The starting design is a 124-residue nanobody (VHH) that sits across several strands and adjoining loops of an N-acetyltransferase, touching it with all three CDRs. Its structures and all binding effects described here are computational predictions, with no experimental measurement behind them.

Target sequence, possibly one domain of the enzyme: MTIQYLEGKHRFYVPGLAGEPDVAEVTFQREGDNIGIIDHIYVNPNYRGQGIAEHLFELAVEKLKQEGRKIIPVCSYAKVQFERKTHLQHLLVKE

Starting design: EVQLVESGGGLVQPGGSLRLSCAASGFDFFYTYMSWVRQAPGKGLEWIGRILPLGSTKYNPSLKSLVTISRDNSKNTLYLQMNSLRAEDTATYYCAKVYSYREGLDELAQIDYWGQGTTVTVSS

A model of the two together, with the target as the first chain:
Amino acid sequence: MTIQYLEGKHRFYVPGLAGEPDVAEVTFQREGDNIGIIDHIYVNPNYRGQGIAEHLFELAVEKLKQEGRKIIPVCSYAKVQFERKTHLQHLLVKE
Amino acid sequence: EVQLVESGGGLVQPGGSLRLSCAASGFDFFYTYMSWVRQAPGKGLEWIGRILPLGSTKYNPSLKSLVTISRDNSKNTLYLQMNSLRAEDTATYYCAKVYSYREGLDELAQIDYWGQGTTVTVSS
Repeated sequence: MTIQYLEGKHRFYVPGLAGEPDVAEVTFQREGDNIGIIDHIYVNPNYRGQGIAEHLFELAVEKLKQEGRKIIPVCSYAKVQFERKTHLQHLLVKE
Repeated sequence: EVQLVESGGGLVQPGGSLRLSCAASGFDFFYTYMSWVRQAPGKGLEWIGRILPLGSTKYNPSLKSLVTISRDNSKNTLYLQMNSLRAEDTATYYCAKVYSYREGLDELAQIDYWGQGTTVTVSS
């Protein structure tokens, strides 16, 4: 099984087979010059248990970090990841 | 428990303006996209727009010239400013909490909590 991660302007995703929907994605928004927002993560249920959501999350965080952005986690997956991963908390926007 | 309480509805003349408020509690308002949705009598739900944590907005293109969404994170309050109101803007207006947001998907399917609504009637 080959998992291929592709980059879009506002997302990273795993494409489906020809003619089929994407298997998974993480989406993010940019607010102003200094903020990124991770607002959606989806993984097709048939592909769960392969670390896809976590890898997509890592790709989004690294992209926003490389752009010099602090991060607001909006979706529940992203919120949990920031709670669990102490090494990422310096990127978290605090209210 | 999540609570969304709308206020500010009422009777307004055509051409008039109105500002609706939504008091939010029971969740981390700052970390949450918020939306306004309306339903005209006998019609389906119509998404008005959504607002990001720091104030950036996106609107239903058909309503963009009529509405402005804003938020005050210090008061946990969402606002909808409506101008140049028409009879067709008569509707119940709902404050809505977005649990996850994907551009291009059904905007209404991404809402997990709704207020009870506030009614706006535009009539002479």

Numbering is sequential along each chain rather than by an antibody scheme, and residues belong to the binder unless marked as the target's. In CDR1, Phe30 and Tyr31 rest on target Ile72 and reach the end of the target chain, while Tyr33 lies against target Ile37, Asp39 and Val74. CDR2, from Leu52 to Ser56, covers target Ile35, Ile37 and Ile72 and surrounds target Glu31 with hydrogen bonds. In CDR3, Ser100 and Tyr101 hydrogen-bond to target Asp39, and Arg102 forms a salt bridge with target Glu25.

Each variant is made from, and compared with, the best design so far, called the reference.

The first variant, Tyr31→Phe/Arg102→Ser, likely disfavors complex formation. In the starting design, Tyr31 hydrogen-bonds to the backbone of target Val93, and Arg102 lies along target Glu25, Thr27 and His40, near the like charge of target Arg11. The variant cannot be placed reliably, so a cost from losing the hydroxyl or the salt bridge is only an inference. The starting design remains the reference.

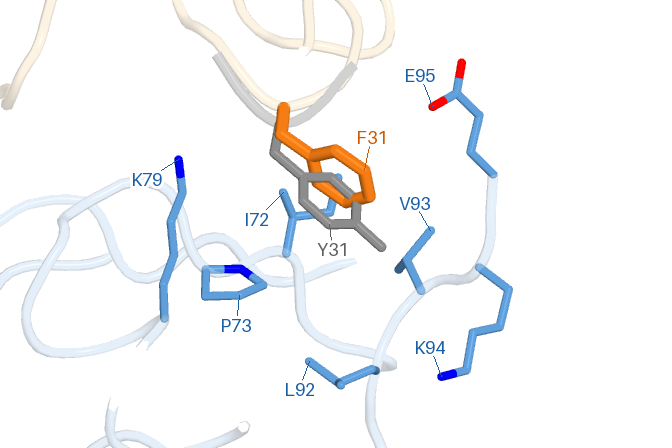
Tyr31→Phe, with the old side chain gray, the new one orange, and target residues including Ile72, Val93 and Glu95 blue. In every panel, a dashed line is a polar contact in that particular model; only those that persist from model to model count as bonds in the text.

For Thr32→Ser/Tyr33→Leu, the predicted outcome is a gain of affinity. Leu33 keeps the packing on target Asp39 and Val74 but gives up the tyrosine's contact with target Ile37 and its hydrogen bond to target Asp39. Ser32 grazes target Val74, where Thr32 had no lasting contact. In CDR3, Ser100 loses its hydrogen bonds to target Asp39 and His40 and leans on that histidine instead. Smaller CDR1 side chains may let the loops settle more comfortably, though the contacts do not show why. This variant becomes the reference.

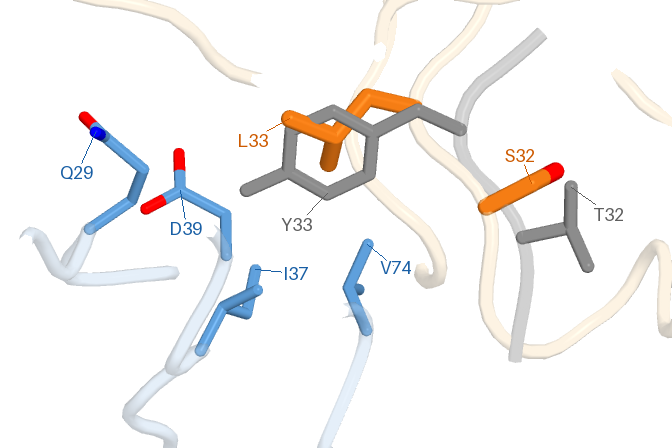
Thr32→Ser/Tyr33→Leu beside target Gln29, Ile37, Asp39 and Val74.

From what the model says, Ser100→Gly/Glu107→Gly likely enhances binding. In the reference, Ser100 hydrogen-bonds to target Thr27 and rests on target His40; Gly100 only brushes these and target Gln29 and Asp39. Position 107 has no steady contact either way. Elsewhere, Tyr31 gains a hydrogen bond to the backbone of target Glu95 and Arg50 gains one to target Gln29, while Tyr101 meets target His10 and loses its backbone bond to target Asp39. Glycine may help CDR3 adjust, and removing a negative charge may suit this acidic site. Both mutations are carried forward.

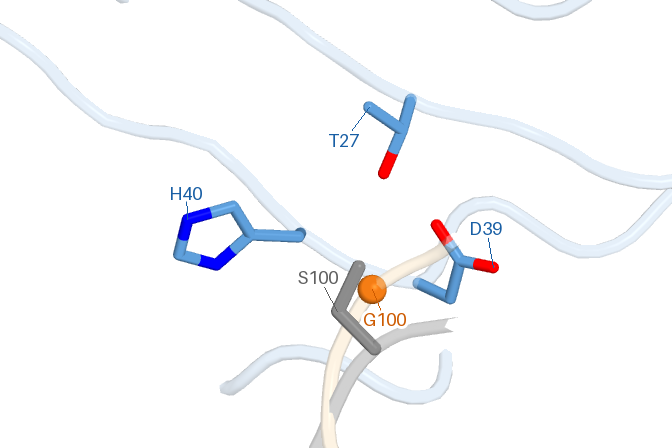
Ser100→Gly with target Thr27, Asp39 and His40.

Against the target, Pro53→Asn/Gly55→Lys is predicted to make a far worse binder. Pro53 sits on target Ile37 and Ile72, and the Gly55 backbone hydrogen-bonds to target Glu31. No dependable pose emerges for the variant. Proline and glycine often set the shape of a turn, so replacing them may distort CDR2, besides putting a polar amide on a hydrophobic patch.

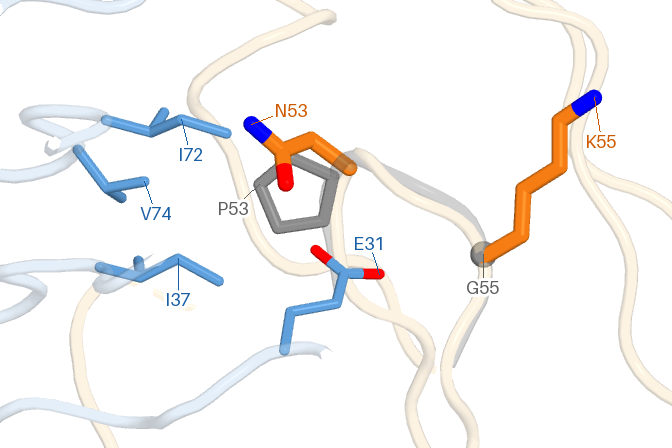
Pro53→Asn/Gly55→Lys overlaid on the reference pose, with target Glu31, Ile37 and Ile72.

With Tyr31→Ile/Leu54→Ile in place, predicted binding falls steeply. Tyr31 spans target Ile72, Pro73 and Lys79 and bonds to the backbone of target Val93 and Glu95, while Leu54 fits among target Glu31, Ile35 and Ile72. The variant's placement is uncertain. Isoleucine lacks the reach and hydroxyl of tyrosine, and its branching next to the backbone may fit the CDR2 turn poorly.

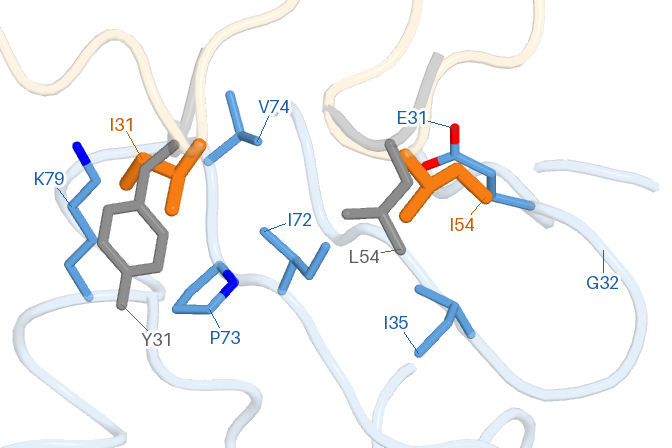
Tyr31→Ile/Leu54→Ile overlaid on the reference pose, near target Glu31, Ile35, Ile72 and Lys79.

If Leu52→Phe/Gly100→Arg is applied, binding is expected to go down sharply. Phe52 retains the leucine's contacts with target Glu31 and Ile37 and adds target Gln29. Arg100 forms a salt bridge with target Glu25 and lies against target His40. CDR1, however, loosens: Phe30 leaves target Ile72, Leu33 leaves target Asp39, and Tyr31 loses its bond to target Glu95. The added bulk may shift the binder enough to outweigh the local gains.

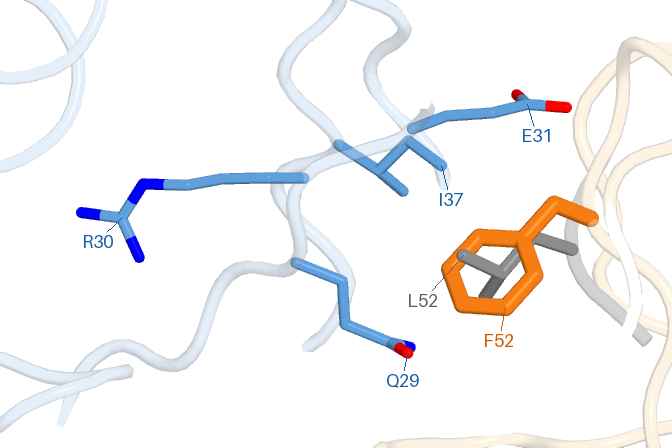
Leu52→Phe with target Gln29, Arg30, Glu31 and Ile37.

Tyr31→Phe/Ser56→Gly is predicted to strongly disfavor complex formation. Phe31 still lies on target Ile72 and Pro73 and touches target Glu95, but the tyrosine's hydrogen bonds and its contact with target Lys79 are gone. Gly56 keeps the backbone bond to target Glu31 without the serine's side-chain bond or packing. Arg50 also releases target Gln29, and Tyr101 trades packing for backbone bonds. Each mutation removes a bonding hydroxyl, and either could account for the loss.

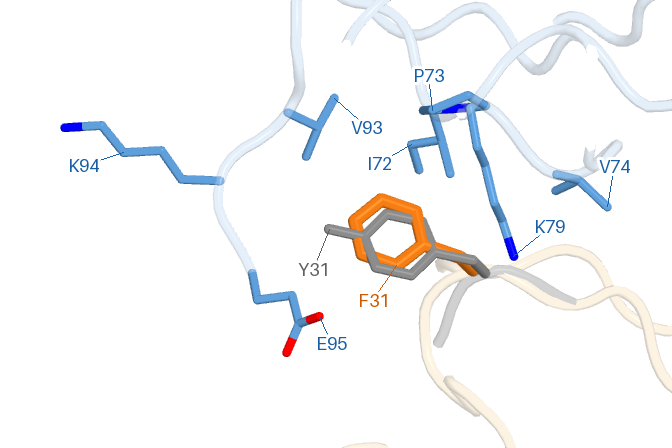
Tyr31→Phe among target Ile72, Pro73, Lys79, Val93 and Glu95.

For Val98→Leu/Gly104→Asp, the prediction is a gain of affinity. Neither position makes steady contact with the target, before or after. Between them, Tyr101 gains backbone hydrogen bonds to target Gln29 and Asp39, and Arg102 settles against target Thr27. The bond from Arg50 to target Gln29 and the contact of Tyr101 with target His10 are lost. The effect is presumably indirect, through the shape of CDR3. This variant becomes the reference.

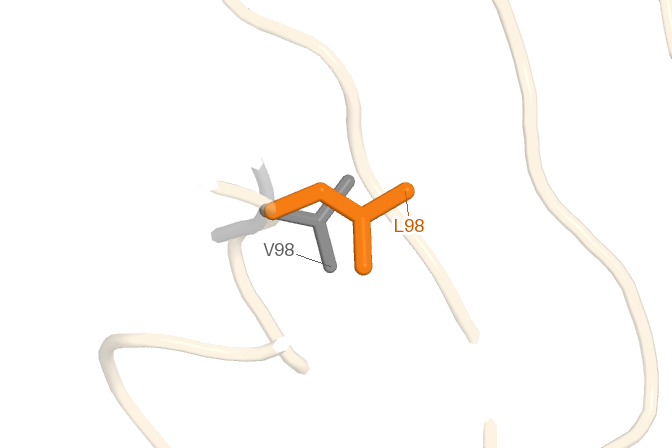
Val98→Leu, with no target residue near enough to be drawn.

According to the model, Pro53→Phe/Gly100→Asn likely diminishes binding greatly. The compact Pro53 fits against target Ile37 and Ile72, and Gly100 just skims target Asp39 and His40. Both replacements are larger and have different backbone preferences, so crowding or a change of loop shape is plausible, but there is no trustworthy pose to confirm either.

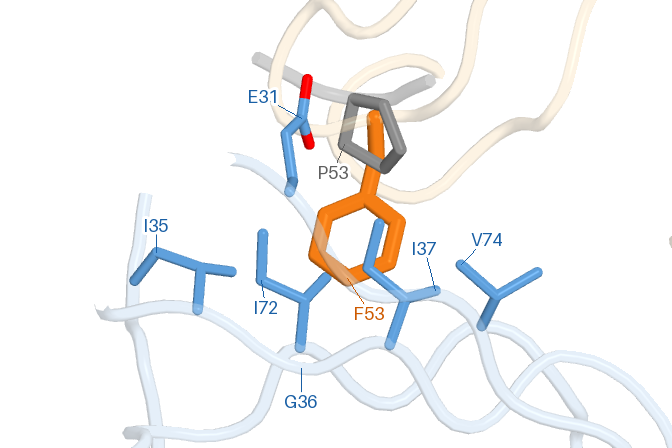
Pro53→Phe overlaid on the reference pose, near target Ile35, Ile37, Ile72 and Val74.

Leu33→Tyr/Leu105→Glu makes for a much worse binder in the prediction. The restored Tyr33 again touches target Ile37 and hydrogen-bonds to target Asp39, yet Tyr31 loses target Pro73 and its bond to target Glu95, and Leu52 loses target Gln29. Position 105 has no steady contact in either form. The larger ring may displace its neighbors, although the new charge in CDR3 could also contribute.

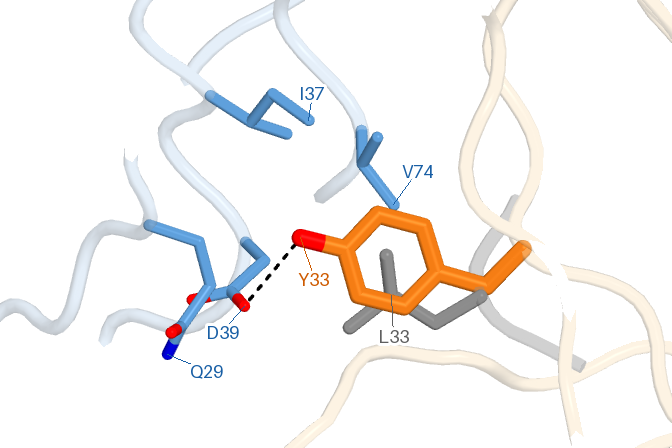
Leu33→Tyr beside target Gln29, Ile37, Asp39 and Val74.

With Tyr31→Pro/Leu52→Asp in place, computed binding drops a long way. Tyr31 covers target Ile72, Pro73 and Lys79, and Leu52 covers target Gln29, Glu31 and Ile37. The model finds no convincing arrangement for the variant. Proline removes the aromatic ring and constrains CDR1, while aspartate would put a negative charge beside target Glu31, probably a poor match.

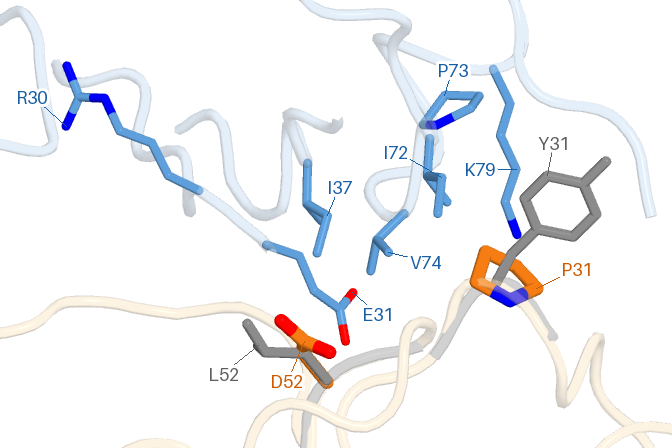
Tyr31→Pro/Leu52→Asp overlaid on the reference pose, with target Glu31, Ile37, Ile72 and Pro73.

If Phe30→Arg/Pro53→Tyr is applied, modelled binding goes down markedly. Arg30 holds none of the phenylalanine's contacts with target Ile72, Val93 and Glu95. Tyr53 leaves target Ile72, lies on target Ile37, Asp39 and Val74, and hydrogen-bonds to target Glu31 and Asp39. Tyr31 picks up target Val74 but loses target Pro73, Lys79 and its bond to Glu95, and Glu103 forms a salt bridge with target Lys9. The new polar contacts apparently cannot make up for the disrupted packing around target Ile72.

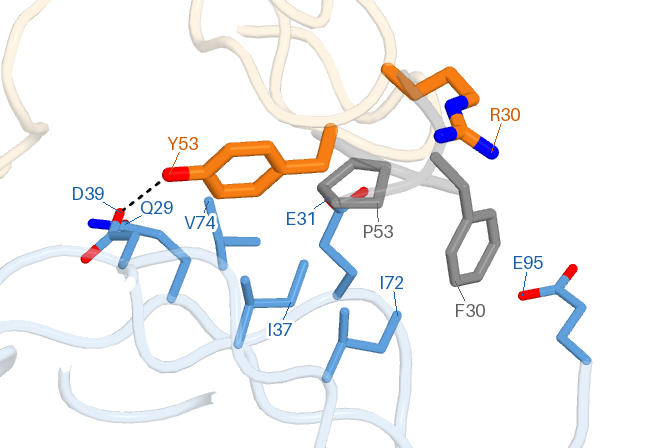
Phe30→Arg/Pro53→Tyr with target Glu31, Ile37, Asp39, Ile72 and Glu95.

Leu33→Tyr/Ser56→Gly is computed to disfavor complex formation heavily. In the reference, Leu33 rests on target Asp39 and Val74, and Ser56 holds target Glu31 through both backbone and side chain. The variant's own contacts cannot be read with confidence. Both mutations have fared badly with other partners, which casts suspicion on each without isolating either.

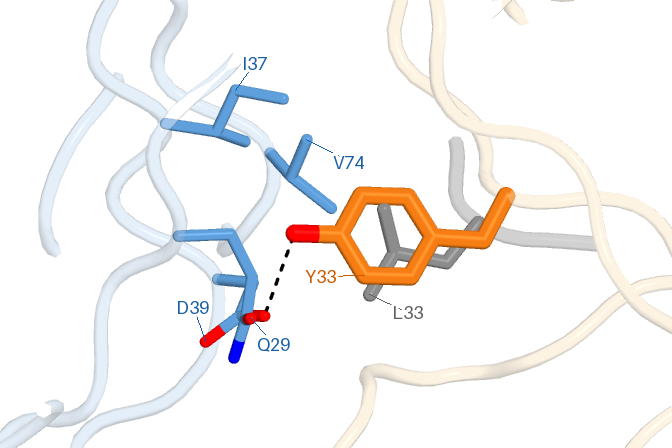
Leu33→Tyr with target Gln29, Ile37, Asp39 and Val74.

For Phe30→Arg/Arg102→Glu, the predicted outcome is a large loss of affinity. Phe30 provides hydrophobic cover for target Ile72 and Val93, and Arg102 pairs with target Glu25 and touches target Thr27. The variant has no well-defined pose. Chemically, it puts a charge on a hydrophobic patch and replaces a salt bridge with probable repulsion, so two separate parts of the interface may suffer.

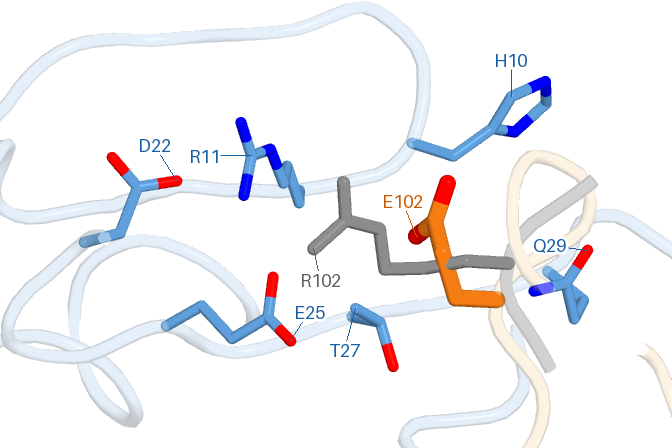
Arg102→Glu near target Arg11, Asp22, Glu25 and Thr27.

From what the model says, Pro53→Tyr/Gly55→Tyr likely diminishes binding severely. Two large rings replace the proline on target Ile37 and Ile72 and the glycine whose backbone bonds to target Glu31. Where the variant would sit is unclear, but the result fits the idea that this turn needs compact residues.

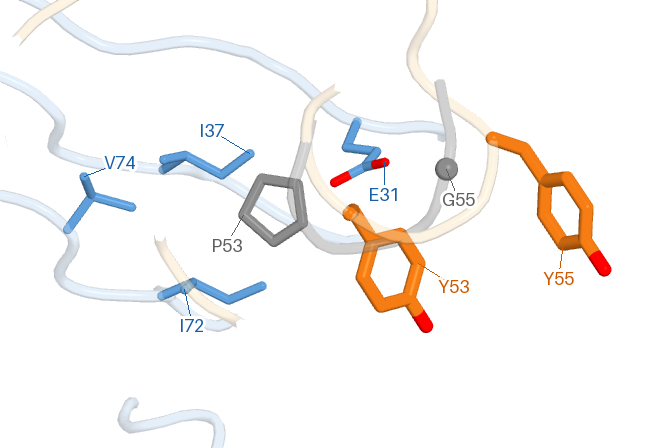
Pro53→Tyr/Gly55→Tyr overlaid on the reference pose, with target Glu31, Ile37 and Ile72.

Against the target, Tyr31→Asp/Gly100→Arg is expected to make a far worse binder. Asp31 forms a salt bridge with target Lys79 but gives up the tyrosine's packing and its bond to target Glu95. Arg100 pairs with target Glu25 and presses on target Asp39 and His40, which glycine only grazed. Salt bridges at a protein surface often yield little, because both charges must shed water, and here they seem not to offset the lost ring or the added bulk.

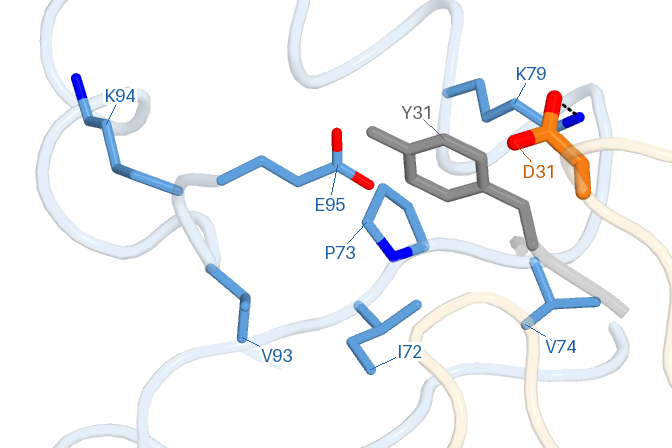
Tyr31→Asp among target Ile72, Pro73, Lys79 and Glu95.

With Tyr31→Phe/Ser56→Asp in place, predicted binding falls sharply. Phe31 preserves the packing on target Ile72, Pro73 and Lys79, but touches target Glu95 without hydrogen-bonding to it. Asp56 keeps its backbone bond and packing with target Glu31 while losing the serine's side-chain bond. With packing largely intact, the missing hydroxyls and the meeting of two carboxylates are the likely causes.

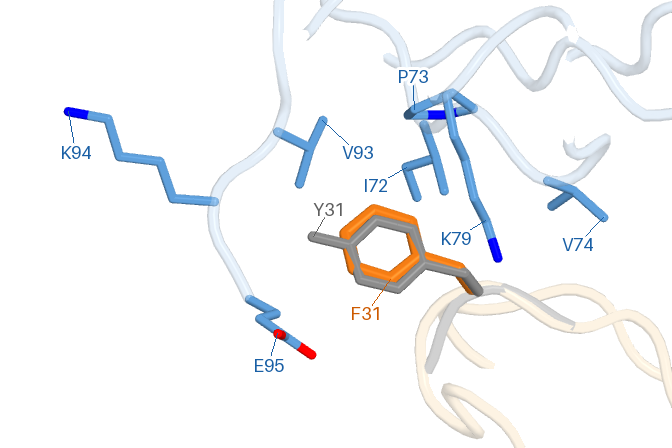
Tyr31→Phe with target Ile72, Pro73, Lys79 and Glu95.

If Tyr99→Asn/Tyr101→His is applied, binding is predicted to go down substantially. Tyr99 rests against target His40, whereas Asn99 only brushes that residue and target Asp39. His101 keeps the backbone hydrogen bonds to target Gln29 and Asp39 but not the tyrosine's packing on the glutamine. Although Arg102 gains packing on target Glu25, the result suggests that one or both tyrosine side chains matter.

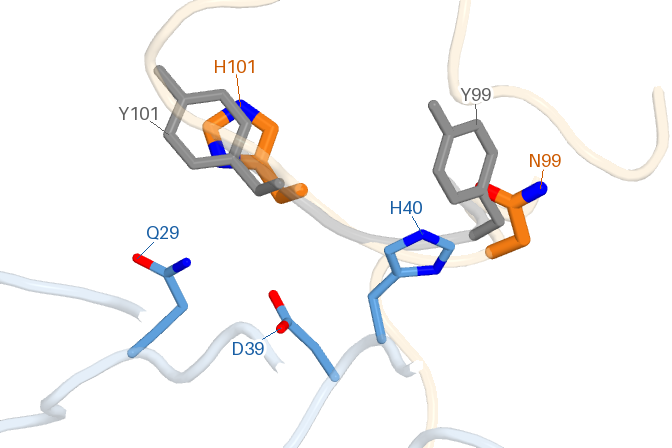
Tyr99→Asn/Tyr101→His beside target Gln29, Asp39 and His40.

The best design overall is the reference carrying Thr32→Ser/Tyr33→Leu/Val98→Leu/Ser100→Gly/Gly104→Asp/Glu107→Gly. It is predicted to bind far better than the starting design, and its interface is modelled with confidence.

Final design: EVQLVESGGGLVQPGGSLRLSCAASGFDFFYSLMSWVRQAPGKGLEWIGRILPLGSTKYNPSLKSLVTISRDNSKNTLYLQMNSLRAEDTATYYCAKLYGYREDLDGLAQIDYWGQGTTVTVSS

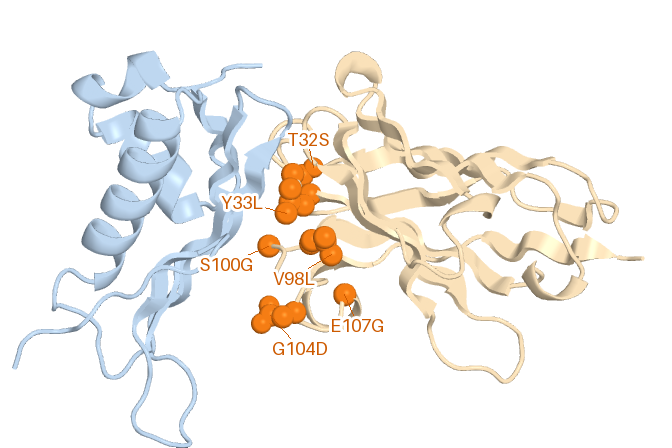
The whole final complex, with the target pale blue, the binder pale orange and the side chains that differ from the start as orange spheres.

Because every variant changes two positions, the preferences of any single position are inferred. The predictions favor hydrophobic cover over target Ile35, Ile37 and Ile72, supplied by Phe30, Tyr31, Leu52, Pro53 and Leu54. Tyrosine suits position 31 by combining a ring for packing with a hydroxyl for the target backbone. Around target Glu31, they favor a compact CDR2 turn that offers backbone hydrogen bonds, with Gly55 and the hydroxyl of Ser56. In CDR3, they favor Tyr99 on target His40, Tyr101 on target Gln29, and the positive charge of Arg102 facing target Glu25.

The predicted gains come from around these anchors: smaller residues at 32, 33 and 100, and CDR3 changes at 98, 104 and 107 that make no steady contact themselves. The predictions argue against bulk at 33, 53, 55 and 100, charges in place of the hydrophobic residues at 30, 31 and 52, and acidic side chains facing target Glu25 or Glu31. They also favor preserving the CDR1 packing around target Ile72 over adding a salt bridge at its expense.